Designing a nanobody against a Synechococcus KTSC domain protein

A cysteine closes the target's chain, at the tip of a loop that borders a patch of strands and forms part of the binding site. The target is a KTSC domain-containing protein from an unclassified Synechococcus, and the binder is a nanobody (VHH) of 122 residues.

Target sequence: MLMSFVTVSTASSCAESVLVDPDTGVAAVAFKEGMSYLYKNVSLQSIQTLLKQSHGSVDGWVNDNLRQPSVSCTLLCKGRSC

Starting nanobody: QVQLVESGGGLVQAGGSLRLSCAASGRTSSILLMGWFRQAPGKERDIVAAIVIQTGDTYYADSVKGRFTISRDNAKNTVYLQMNSLKPEDTAVYYCNALYLIGGKFRFADSWGQGTQVTVSS

Computed backbone of the complex, before any changes:
């Protein structure tokens, strides 16, 4: 595996683009409303679940797994093109 | 388009230090994250370190924590990798890449550059 990030191609009502790294527990989300964030300490099991369910709810996954106290979040961009 | 140019590699003895530079040019305002990767002969390219351009938050692979430091100079659109306490297993070609945002979608650079060779002799 040459790349850390894997693109999540499932459509979402809240997210324009989602990348996950199943080896390190990192996710990047660009929201349709313009903000983008990097998340660390994401459950590796939750990332594997997302990748297996190519037609599942990305919105639900984001709410359930990235809004956890143990998951840290940092701002990447305040606009759709920084 | 963003262009990335790596420099600063060389031959160094174990225990030594090198500082790599990655200069970005073009549409650099779209860059969110810059990172260093390395590839040893016969191995896959692995992430070494990354920095969030806007906040300065950093990430390091476990194998380099405490020895390597990534930093940024946003005025020069450049990131640096300070490599200390080098070991023979750090021998690799080091590449720079960037994550950027266009039209709300994450993109990486389409192709890797030539990289910069780091050789650590014992």
């Amino acid at each position: 595996m040459l790349m850390s990030f894997v693109t999540v191609s499932t459509a979402s009502s809240c997210a324009e683009s989602v990348l996950v790294d199943p080896d390190t527990g990192v996710a990047a989300v660009a929201f349709k409303e313009g903000m983008s964030y990097l998340y660390k300490n994401v459950s590796l099991q939750s990332i594997q679940t997302l990748l297996k369910q190519s037609h599942g709810s990305v919105d639900g996954w984001v709410n359930d797994n990235l809004r956890q106290p143990s998951v840290s979040c940092t701002l990447l961009c305040k606009g759709r093109s920084c | 388009q963003v262009q990335l140019v790596e420099s600063g590699g060389g031959l160094v003895q174990a225990g030594g230090s090198l500082r790599l530079s990655c200069a970005a040019s073009g549409r650099t305002s779209s860059i969110l994250l810059m990172g260093w990767f390395r590839q040893a002969p016969g191995k896959e390219r692995d992430i070494v370190a990354a920095i969030v351009i806007q906040t300065g938050d950093t990430y390091y692979a476990d194998s380099v924590k405490g020895r390597f430091t990534i930093s940024r100079d946003n005025a020069k659109n450049t990131v640096y990798l300070q490599m200390n306490s080098l070991k023979p297993e750090d021998t690799a070609v080091y590449y720079c890449n960037a994550l950027y945002l266009i039209g709300g979608k994450f993109r990486f650079a389409d192709s890797w550059g030539q990289g910069t060779q780091v050789t650590v002799s014992s």

All structures and outcomes here come from computational predictions of the interface, and none is measured. Residues are numbered sequentially along each chain, without an antibody numbering scheme. Replacements are always in the binder, and each mutant is built on and compared with the running best.

At the start, the binder's CDR3 lays F106 across target S17, L19, A28, V29, A30, S36 and L76, with F108 alongside against target F5 and L19. Binder L32 and L101 meet the target's C-terminal stretch, and binder D57 hydrogen-bonds to target T74.

1. Does predicted binding rise after S29W/T55N? No, it stays about flat, and the starting design remains the running best. In CDR1, tryptophan only grazes target C82, as serine does, so its large ring finds little to do. In CDR2, N55 keeps a faint contact with target T74 but not with L75, and binder D57 no longer lies snugly against T74.

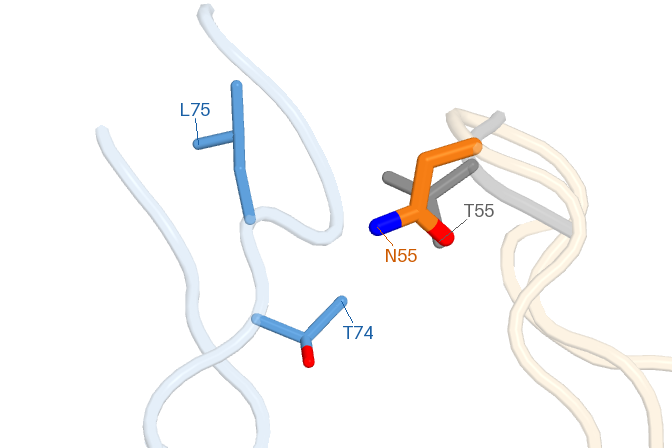
T55N is shown near target T74 and L75, with the old side chain in gray, the new one in orange and target residues in blue. Throughout, dashed lines are the polar contacts of just the one model drawn; a bond that most other predictions lack is treated as absent in the text.

2. Does S29G/Q54M confer improved recognition of the target? Yes, predicted recognition improves, and both replacements carry forward. Binder Q54 only skims target L75 through K78, whereas M54 settles against L75, L76 and C77. A flexible, nonpolar side chain plausibly suits this greasy strand better than an amide does. G29 stays marginal to target C82, and binder G103 loses its backbone hydrogen bond to target R80. Methionine is the likelier contributor, though it is not tested alone.

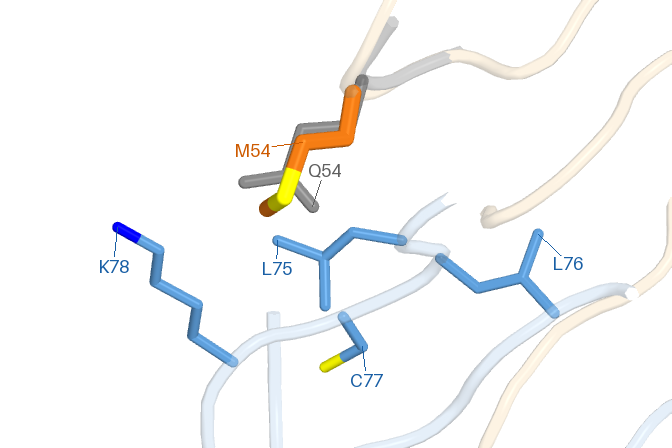
Q54M is shown beside target L75, L76, C77 and K78.

3. What does M54F/Y59V/L99F do to binding? It is predicted to impair binding severely, so the running best stands. Binder F54 holds target L75 and reaches K78 but leaves L76 and C77. In the same loop, V59 keeps target K40 and gives up L38. In CDR3, F99 gains firm contact with target F5, L19 and A28, where leucine only brushes L19, and new backbone hydrogen bonds reach target R80 and S81. These gains evidently do not compensate, but the blame cannot be assigned to one replacement.

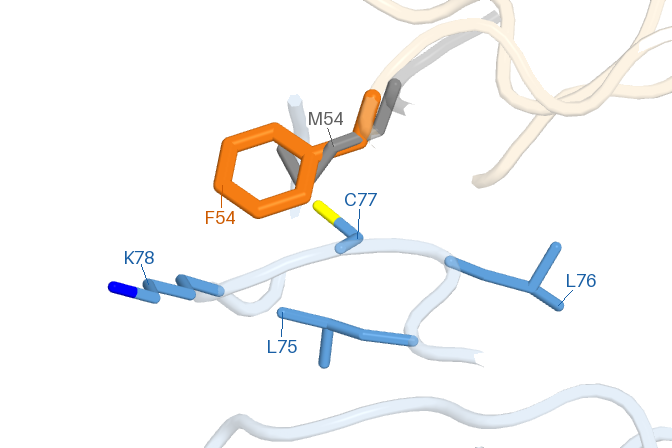
M54F is shown with target L75, L76, C77 and K78.

4. Would L101W/G104Y make the binder better? Probably not; it looks far worse in the model and is dropped. Binder W101 trades leucine's contact with target C77 for one with A30 and a hydrogen bond to the R80 backbone. Y104 presses against target E16 and R80, which glycine only approaches. Meanwhile binder F106 loses its backbone hydrogen bond to target S17, and K105 slips off that residue too. Two large rings may push CDR3 out of its seat.

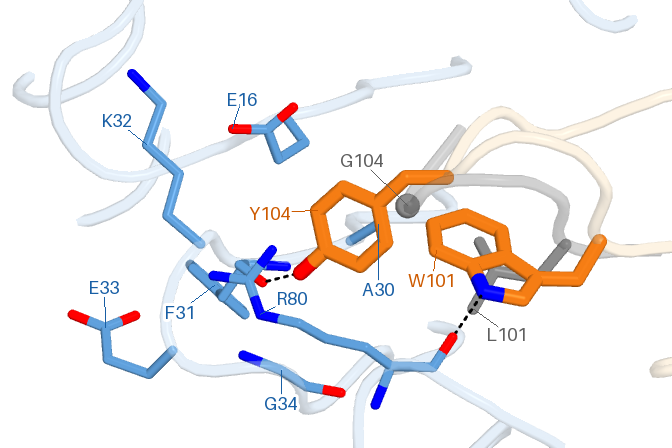
L101W and G104Y are shown among target E16, A30, F31, K32, E33, G34 and R80.

5. Is binding expected to rise after L33I/Y59E/K105R? Yes, it rises, and this mutant becomes the running best. In CDR1, L33 hardly reaches target M3, while the branched I33 nestles against target L2, L38 and L76. Binder E59 gives up tyrosine's contact with target L38, but meets M1 and forms a salt bridge with the positively charged K40. R105 rests on target S17 as lysine does. Better nonpolar fit and charge pairing are both plausible causes.

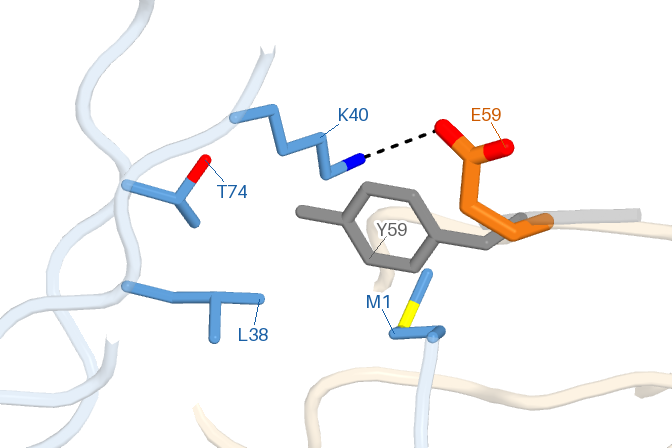
Y59E is shown with target M1, L38, K40 and T74.

6. Does M34V/I102A improve recognition of the target? Yes, modelled recognition improves, and both replacements are kept. Direct contacts do not explain it: binder M34 only grazes target L2, and V34, I102 and A102 have no lasting contact. Elsewhere, binder F37 gains target M3 and binder L99 gains target L19, while binder I47 leaves target L2. The smaller side chains may let their neighbors settle differently.

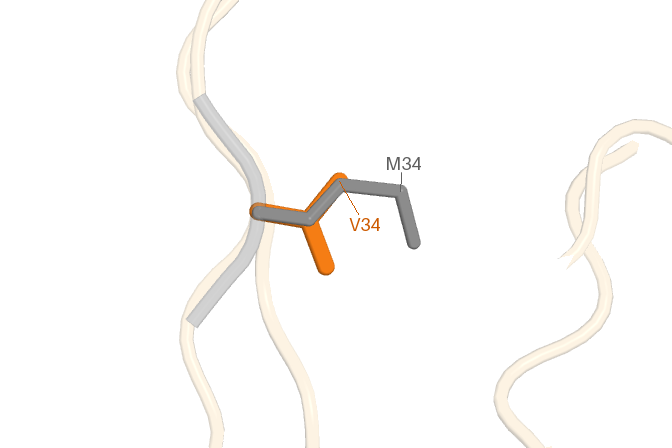
M34V is shown with no target residue close enough to draw.

7. How does G35A/R105D affect binding? It impairs predicted binding and is not kept. Binder A35 gains contact with target L2, but D105 loses arginine's hydrogen bond to the target E16 backbone and its firm contact with S17. Aspartate is short and brings a negative charge close to a glutamate, which may be unfavorable. Binder L99 and F108 also lose their contacts with target L19 and M3, respectively.

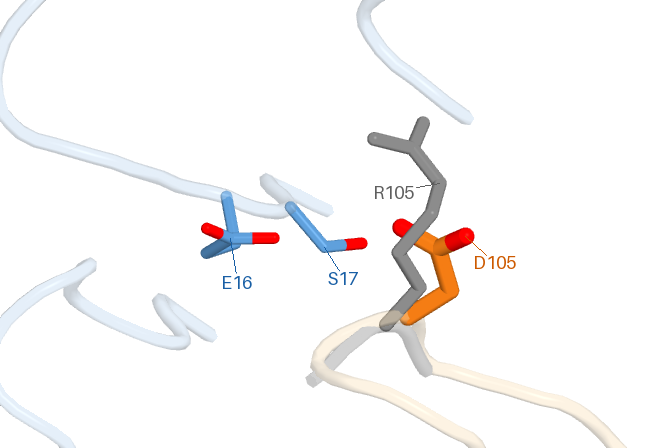
R105D is shown next to target E16 and S17.

8. Would G104S/R105T give a better binder? Probably not; the prediction looks worse, and the running best stays. Binder S104 makes closer contact with target E16 than glycine does, but T105 loses the hydrogen bond to that residue's backbone and scarcely reaches target S17. Threonine, like aspartate, may be too short here, although losing glycine's flexibility at 104 could also matter.

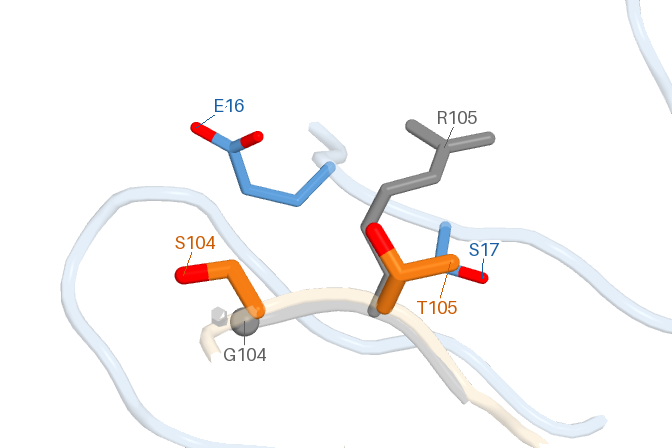
G104S and R105T are shown with target E16 and S17.

9. Does computed binding rise after F106L? No, it falls, and phenylalanine stays. Binder L106 keeps the backbone hydrogen bond to target S17 and still covers L19, A28, V29 and A30, but it no longer lies against S17 or S36. Binder L99 also leaves target L19. Since this replacement comes alone, the loss belongs to it; leucine probably covers too little of a surface that suits a flat ring.

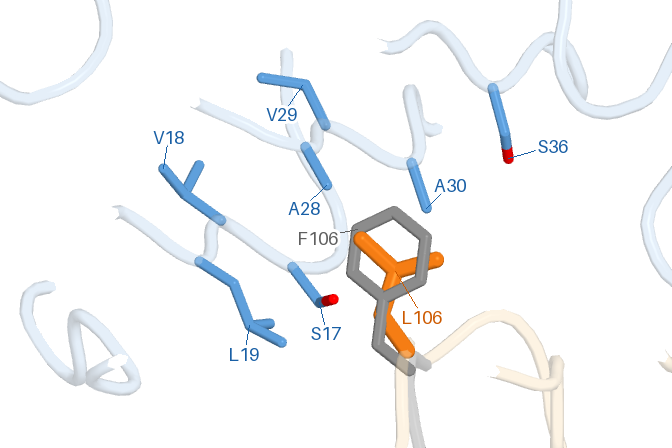
F106L is shown against target S17, V18, L19, A28, V29, A30 and S36.

10. Does G103D confer improved recognition? No; predicted recognition is essentially unaffected, and the running best stays. Binder G103 lightly touches target E16, and D103 adds only a glancing contact with target R80. No salt bridge forms, so placing opposite charges near one another is not enough here.

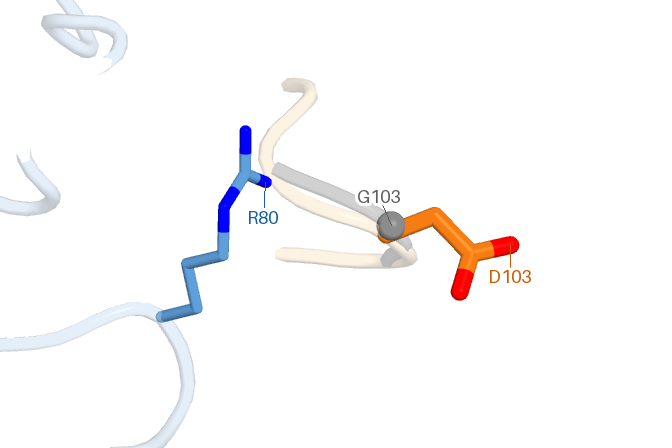
G103D is shown near target R80.

11. What does G29Y do to binding? It enhances predicted binding and joins the running best. Binder G29 grazes target C82, yet Y29 has no lasting target contact at all. The gain appears next door, where binder S30 now hydrogen-bonds to target S81 and the C82 backbone and rests against C82, although binder L99 leaves target L19. Tyrosine may act by reshaping CDR1. Bulk alone seems an insufficient reason, since the earlier mutant carrying tryptophan here shows no gain.

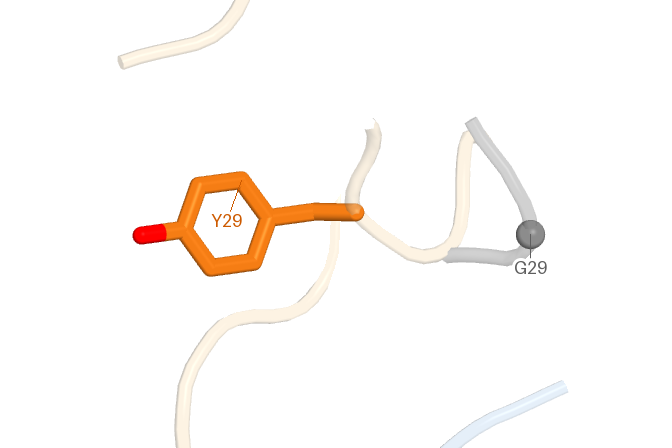
G29Y is shown with the old binder laid onto the new pose and no target residue close enough to draw.

12. Would G103T/R105H make the binder better? Probably not; it looks unchanged in the model and is not adopted. Binder T103 makes the same backbone hydrogen bond to target R80 as glycine does in the running best. H105 gives up target S17 but still touches and hydrogen-bonds to E16, and binder L99 regains target L19. Keeping a hold on E16 may be why histidine is tolerated.

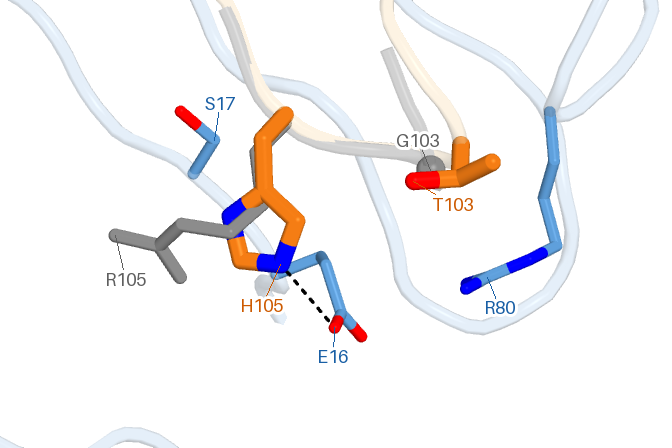
R105H and G103T are shown with target E16, S17 and R80.

13. Does predicted binding rise after F106Y? No, it falls sharply, and the mutant is dropped. Binder Y106 keeps most of phenylalanine's contacts and adds hydrogen bonds to target S36 and the backbone of V29 and A30. Farther away, however, binder S30 loses its bond to target S81, and binder V52 and D57 lose their hold on target T74. Accommodating the hydroxyl may shift the whole binder, at a cost the new bonds do not repay.

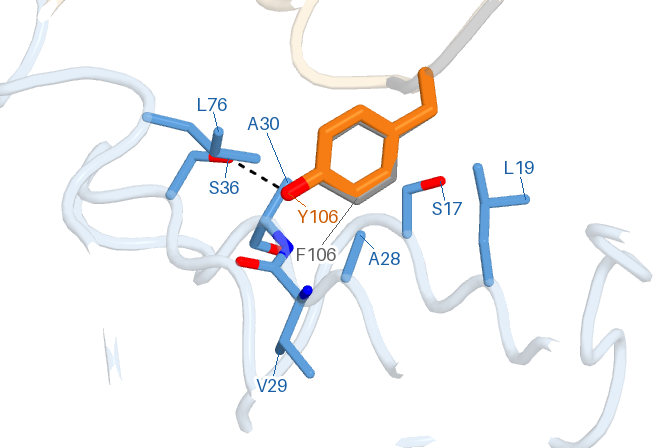
F106Y is shown against target S17, L19, A28, V29, A30, S36 and L76.

14. Does I33L/T55G/E59Y improve recognition of the target? No, predicted recognition worsens greatly, and the running best stands. Binder I33 fits against target M1, L2, L38 and L76, whereas L33 only skims L2 and L38. G55 abandons threonine's contacts with target T74 and L75. Y59 recovers target L38 but forfeits M1 and the K40 salt bridge, and binder S30 lets go of the target's tail. Undoing two earlier replacements supports their joint value, though T55G may share the blame.

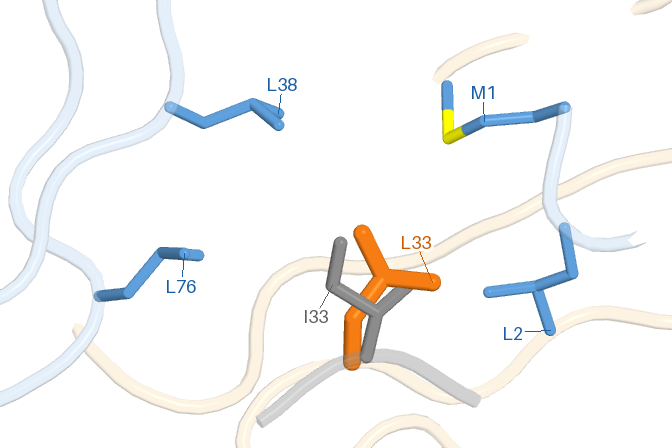
I33L is shown with target M1, L2, L38 and L76.

15. What does L32E/E59K do to binding? It is predicted to impair binding severely and is discarded. The model cannot place this binder reliably, so only the old contacts are informative. Binder L32 lies against target L76 and C77, an unpromising setting for a charge, and K59 would put like charges where E59 pairs with target K40. Either could be disruptive.

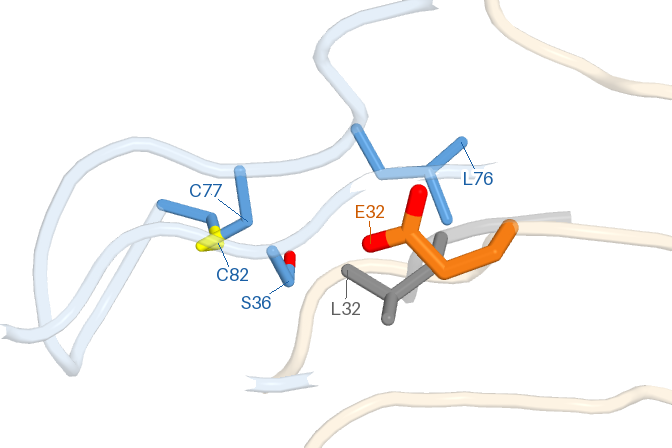
L32E is shown with target S36, L76, C77 and C82.

16. Would L32P/D57I/F108N give a better binder? Probably not; it is predicted to be worse and is not kept. Binder P32 retains target L76 but loses C77. I57 has no polar side chain to replace aspartate's hydrogen bond to target T74. The small, polar N108 hardly reaches target F5 and L19, which phenylalanine covers. Each replacement weakens a different contact, so their shares are unclear.

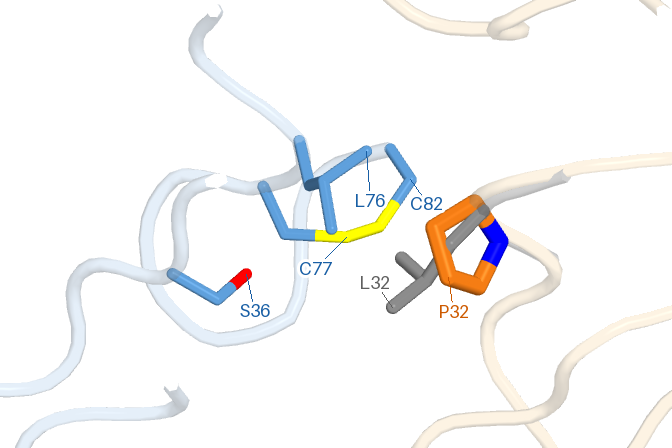
L32P is shown with target S36, L76, C77 and C82.

17. Is binding expected to rise after L101F? No, it falls, and leucine stays. Binder L101 sits against target C77 and R80, while F101 moves to target A30, much as tryptophan does. Binder S30 also loses its hold on target S81 and C82. An aromatic ring seems to fit poorly beside the target's C-terminal loop.

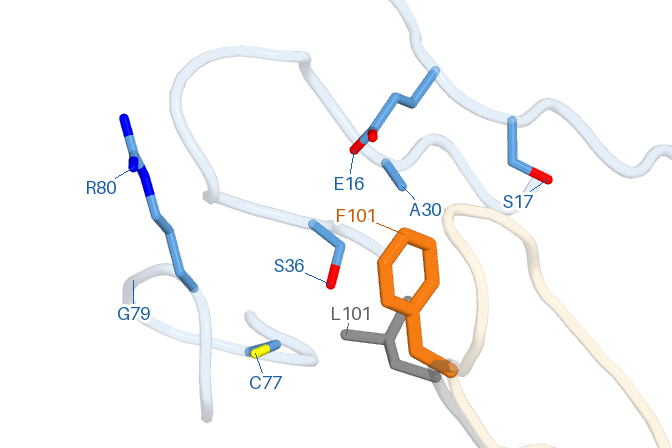
L101F is shown among target E16, S17, A30, S36, C77, G79 and R80.

The best design overall is mutant 11, which differs from the start by S29Y/L33I/M34V/Q54M/Y59E/I102A/K105R. It is predicted to bind far better than the start, with a confidently modelled interface.

Final nanobody: QVQLVESGGGLVQAGGSLRLSCAASGRTYSILIVGWFRQAPGKERDIVAAIVIMTGDTEYADSVKGRFTISRDNAKNTVYLQMNSLKPEDTAVYYCNALYLAGGRFRFADSWGQGTQVTVSS

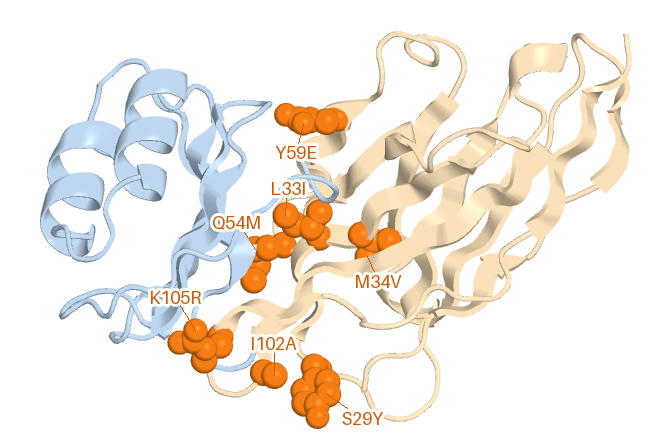
The final complex shows the target in pale blue, the binder in pale orange and side chains that differ from the start as orange spheres.

Against this target, the predictions favor a closely fitted nonpolar center. Binder position 106 wants phenylalanine over the strands around target L19 and A30, and position 101 wants leucine beside target C77 and R80; single replacements support both. Evidence from combined replacements favors L32, I33 and M54 around target L76, and F108 against target F5 and L19.

At the rim, the predictions favor an acid at binder 59 for target K40, D57 and T55 for target T74, and arginine or histidine at 105 for target E16. Tyrosine at 29 appears to help binder S30 hold the target's tail, while 103 tolerates some variation. They disfavor shrinking or hydroxylating F106, rings at 101 and short side chains at 105, and, less certainly, replacing G104, a charge at 32 or lysine at 59.